Antibody variants against Plesiomonas PilW

Target, the type IV pilus biogenesis/stability protein PilW: MGLCAMRAGKTQEAEGYLIRALKHEPAKGSRLMLLADNELKSGNRAQAQFMLATYDRVLPPSADSLWMHIRLAKINNQYSALNQYGQQLAREYPQSQRYQQFLANEY

Starting antibody Fv: VH: QVQLVQSGAEVKKPGASVKVSCKASGYTFTNNLFHWVRQAPGQGLEWMGYIDPKIDYTKYHQNFKDRVTMTRDTSISTAYMELSRLRSDDTAVYYCARGSGRKDYGLFMDYWGQGTTVTVSS VL: DIVMSQSPSSLSASVGDRVTITCKSSQSLISSENGKDLLAWYQQKPGKSPKLLIYWASNLASGVPDRFSGSGSGTDFTLTISSLQPEDFATYYCQQVSNGYTFGQGTKLEIK

The site ran from target Asn83 to Tyr107, taking in two helical stretches, the loop around Gln95 between them, and the chain's tail. The heavy chain covered the helices and tail, while the light chain met the loop. Numbering is sequential along each chain rather than by an antibody scheme. Every structure and binding outcome here was computed, and none was measured. Each mutant was built on and compared with the best design so far, called the template.

Mutant 1. Heavy-chain p.Leu33Asp replaced a CDR-H1 leucine that rested against target Tyr99 and Leu103. On the matter of this edit, predicted binding suffered greatly. No reliable pose emerged, probably because aspartate put a charge against a hydrophobic patch, where shedding its water would be costly.

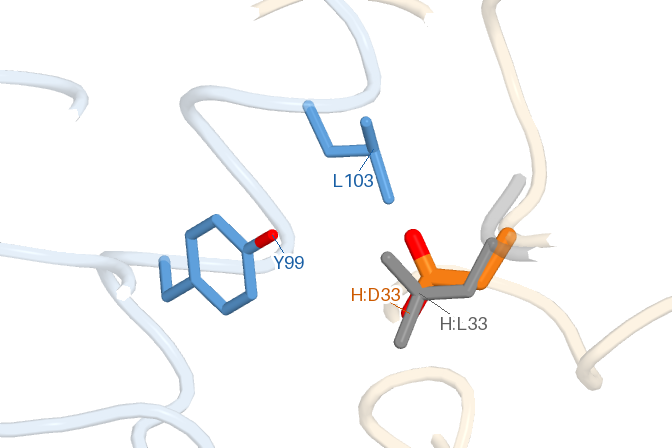
Heavy-chain p.Leu33Asp is overlaid on the template's pose, with the old side chain gray, the new one orange, and target Tyr99 and Leu103 blue. Each close-up shows one of several predicted models, with close polar atoms joined by dashes; the description keeps to bonds found in a majority of the models.

Mutant 2. Heavy-chain p.Tyr50Phe in CDR-H2 came with light-chain p.Glu33Asp in CDR-L1. The tyrosine had grazed target Ala90 and Pro94, and the glutamate had lain against target Ser96. The paired change hurt predicted binding and left the pose uncertain. Either the lost hydroxyl or the shorter acidic side chain could have been responsible.

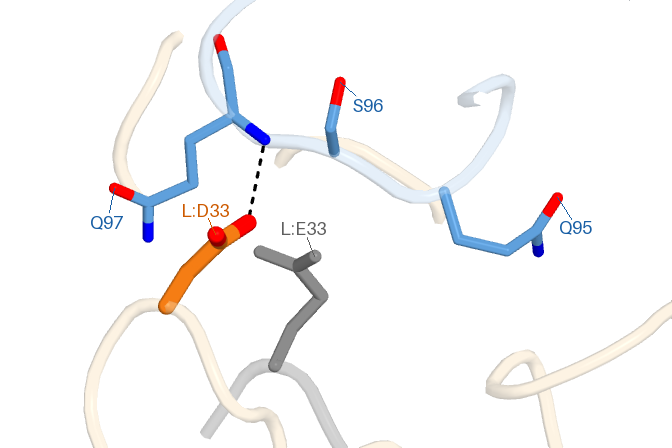
Light-chain p.Glu33Asp is shown with target Gln95, Ser96 and Gln97.

Mutant 3. Heavy-chain p.Leu33Met changed the leucine touching target Tyr99 and Leu103. With this edit, modelled binding went down. Methionine kept Tyr99 but lost Leu103, suggesting that hydrophobicity alone was insufficient and that leucine's branched shape fitted the patch better.

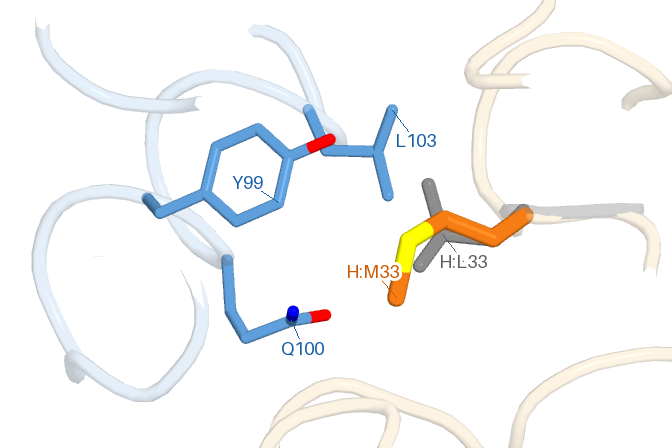
Heavy-chain p.Leu33Met is shown with target Tyr99, Gln100 and Leu103.

Mutant 4. Light-chain p.Val97Asn altered a CDR-L3 residue whose backbone hydrogen-bonded to target Gln95. Here predicted binding improved, and the mutant became the template. Asparagine kept the same backbone bond. In the heavy chain, Ile55 gained contact with target Asn83 and Gly86, and Leu107 with target Gln100. Meanwhile heavy-chain Leu33, Lys54 and Tyr105 lost interactions with target Tyr99, Tyr107 and Gln97, respectively. The benefit may have come from this resettling, since the local contact did not explain it.

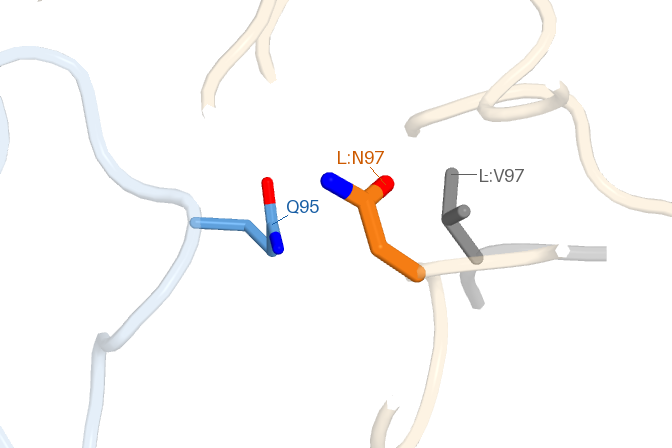
Light-chain p.Val97Asn is shown with target Gln95.

Mutant 5. Heavy-chain p.Gly99Ser added a side chain at a CDR-H3 position with no lasting target contact. The change helped predicted binding and was carried forward. Serine also stayed off the target, but light-chain Glu33 now lay against target Gln97 and hydrogen-bonded to its backbone. Being less flexible than glycine, serine may have acted indirectly by steadying CDR-H3.

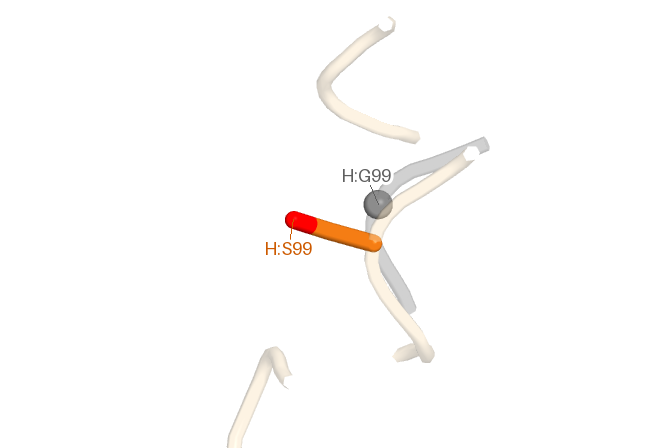
Heavy-chain p.Gly99Ser is shown with no target residue near enough to draw.

Mutant 6. Heavy-chain p.Ile55His and p.Arg102Ser were made together. The CDR-H2 isoleucine had touched target Asn83, Gly86, Gln87 and Phe102. The CDR-H3 arginine had lain along target Gln100 and Gln101 and formed a salt bridge with Glu106. For this pair, computed binding went down sharply, with no dependable pose. Serine could not supply the salt bridge, and histidine may have fitted isoleucine's niche poorly, but their effects were not separated.

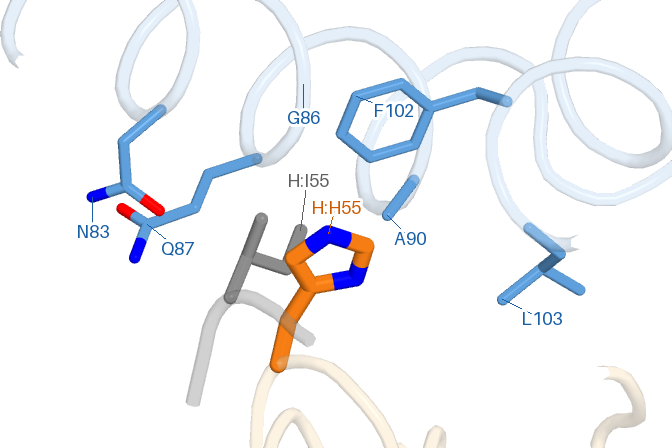
Heavy-chain p.Ile55His is shown with target residues including Asn83, Gly86, Gln87 and Phe102.

Mutant 7. Heavy-chain p.Met109Ile in CDR-H3 accompanied light-chain p.Ser31Asn in CDR-L1. Neither old residue had consistently touched the target. With both edits, predicted binding improved, and both entered the template. Ile109 made no steady contact, while the new asparagine hydrogen-bonded to the backbone of target Gln95. Heavy-chain Asn31 regained its starting bond to target Asn105, and heavy-chain Leu33 returned to target Tyr99. Asparagine's longer reach plausibly contributed, although neither edit was tested alone.

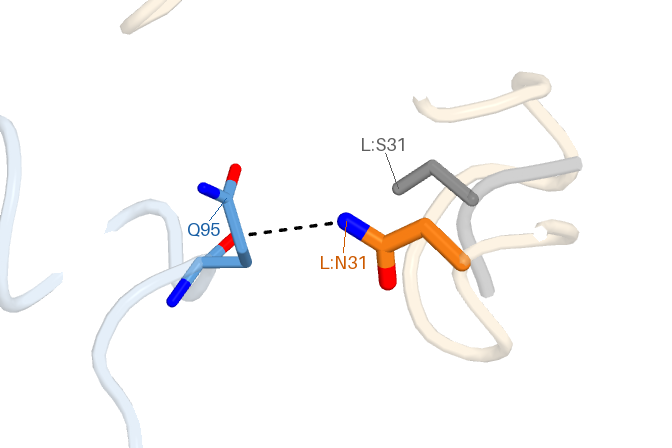
Light-chain p.Ser31Asn is shown with target Gln95.

Mutant 8. Heavy-chain p.Gly101Val replaced a CDR-H3 glycine that had no persistent target contact. The change was about neutral for predicted binding and was not kept. Valine touched target Leu103 and Ala104, and its backbone bonded to target Gln100. Other contacts appeared too, but heavy-chain Asn31 lost its bond to target Asn105. Gains and losses may have cancelled, a reminder that extra contacts need not make a better design.

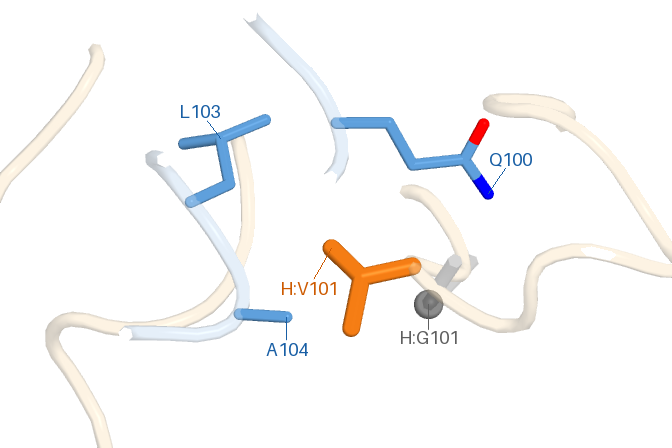
Heavy-chain p.Gly101Val is shown with target Gln100, Leu103 and Ala104.

Mutant 9. Heavy-chain p.Arg102Tyr exchanged the arginine that met target Gln100, Gln101 and Glu106. With this edit, modelled binding went down. Tyrosine retained only Gln100, and the salt bridge was gone. This acidic end of the site seemed to prefer a long, positively charged side chain.

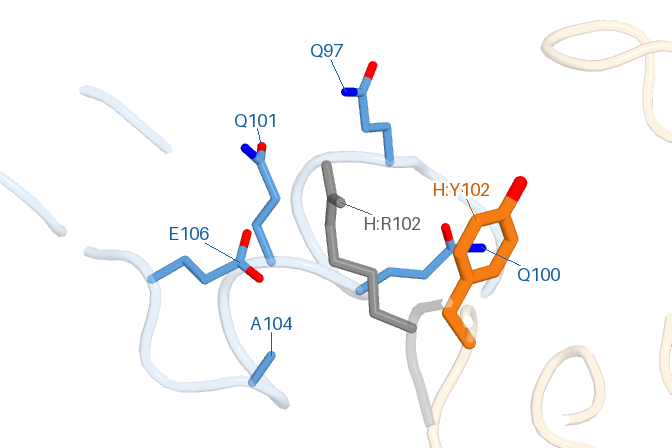
Heavy-chain p.Arg102Tyr is shown with target residues including Gln100, Gln101 and Glu106.

Mutant 10. Heavy-chain p.Asn31Phe and p.Ile55Tyr introduced aromatic rings. The CDR-H1 asparagine had bonded to target Asn105, and the isoleucine had nestled among target Asn83, Gly86, Gln87 and Phe102. In this case predicted binding suffered badly, and no trustworthy pose resulted. Phenylalanine lacked asparagine's hydrogen-bonding amide, and tyrosine may have crowded the niche. Either or both could have mattered.

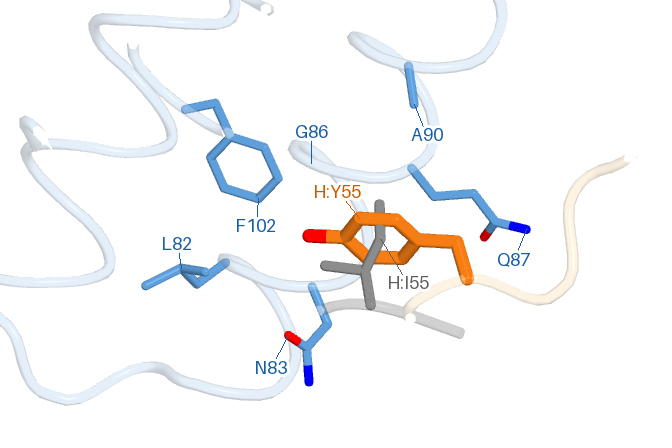
Heavy-chain p.Ile55Tyr is shown with target residues including Asn83, Gly86, Gln87 and Phe102.

Mutant 11. Heavy-chain p.Leu33Asp was repeated on the updated template, where leucine again touched target Tyr99 and Leu103. The change severely hurt predicted binding, leaving no credible pose. The accumulated edits apparently could not offset a charge at this patch.

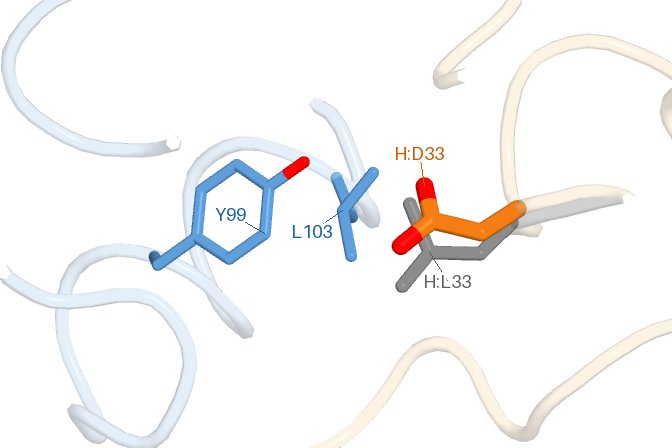
Heavy-chain p.Leu33Asp is overlaid on the template's pose beside target Tyr99 and Leu103.

Mutant 12. Heavy-chain p.Lys54Asp reversed a charge in CDR-H2. Lysine had stretched across target Phe102 and Leu103, hydrogen-bonding to Asn105 and the Leu103 backbone. After this edit, computed binding went down steeply, and the antibody could not be placed with confidence. Aspartate lacked both lysine's hydrocarbon stem and its donor group, and may also have been repelled by the target's acidic tail.

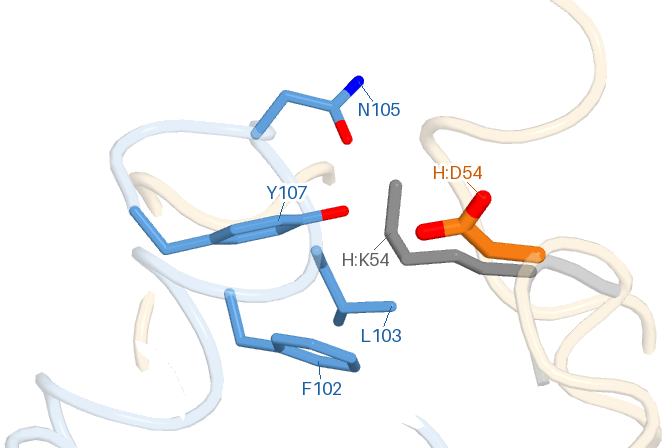
Heavy-chain p.Lys54Asp is overlaid on the template's pose beside target Phe102, Leu103, Asn105 and Tyr107.

Mutant 13. Light-chain p.Tyr101Asn replaced a CDR-L3 tyrosine that brushed target Gln95. As for this edit, predicted binding was essentially unaffected, and the template stood. Asparagine made no stable target contact, suggesting that the ring had contributed little.

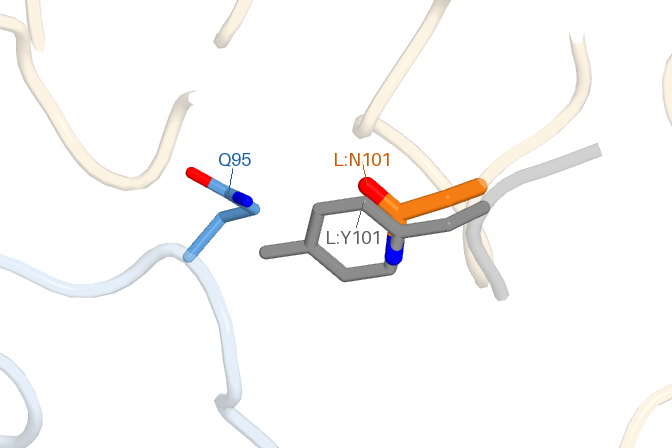
Light-chain p.Tyr101Asn is shown with target Gln95.

Mutant 14. Heavy-chain p.Leu107Asp changed a CDR-H3 leucine lying against target Gln100. The change hurt predicted binding and was dropped. Aspartate still touched Gln100, which gained a bond with the backbone of heavy-chain Arg102, but heavy-chain Leu33 lost target Tyr99. The charge may have disturbed the neighbouring hydrophobic packing.

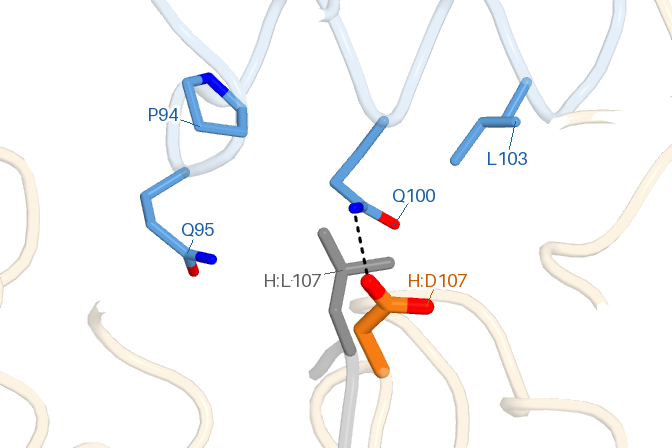
Heavy-chain p.Leu107Asp is shown with target Pro94, Gln95, Gln100 and Leu103.

The best design overall was mutant 7, predicted to bind far better than the start. It carried heavy-chain p.Gly99Ser and p.Met109Ile with light-chain p.Ser31Asn and p.Val97Asn, and its interface was modelled with confidence.

Final sequence: VH: QVQLVQSGAEVKKPGASVKVSCKASGYTFTNNLFHWVRQAPGQGLEWMGYIDPKIDYTKYHQNFKDRVTMTRDTSISTAYMELSRLRSDDTAVYYCARSSGRKDYGLFIDYWGQGTTVTVSS VL: DIVMSQSPSSLSASVGDRVTITCKSSQSLINSENGKDLLAWYQQKPGKSPKLLIYWASNLASGVPDRFSGSGSGTDFTLTISSLQPEDFATYYCQQNSNGYTFGQGTKLEIK

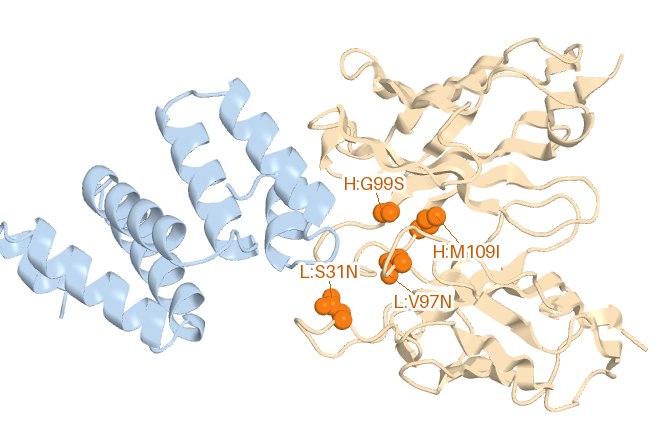
The final complex is shown with the target pale blue, the binder pale orange, and side chains that differ from the start as orange spheres.

The predictions favored a heavy chain that covered target Tyr99, Phe102 and Leu103 with branched hydrophobic residues at positions 33 and 55 and a long, hydrogen-donating lysine at 54. They also favored heavy-chain Arg102 opposite target Glu106 and heavy-chain Leu107 beside target Gln100. Heavy-chain Asn31 and Asp52 supplied hydrogen bonds to target Asn105 and Tyr99, respectively, while heavy-chain Tyr57 lay along the helix bearing target Ala90. At the target's Gln95 to Gln97 stretch, the favored design used polar light-chain Asn31, Glu33 and Asn97, perhaps supported indirectly by heavy-chain Ser99.

The predictions argued against aspartate at heavy-chain 33, 54 or 107, methionine at 33, and tyrosine at 102. Rings at heavy-chain 31 or 55 were also suspect, though they were tried only in paired edits.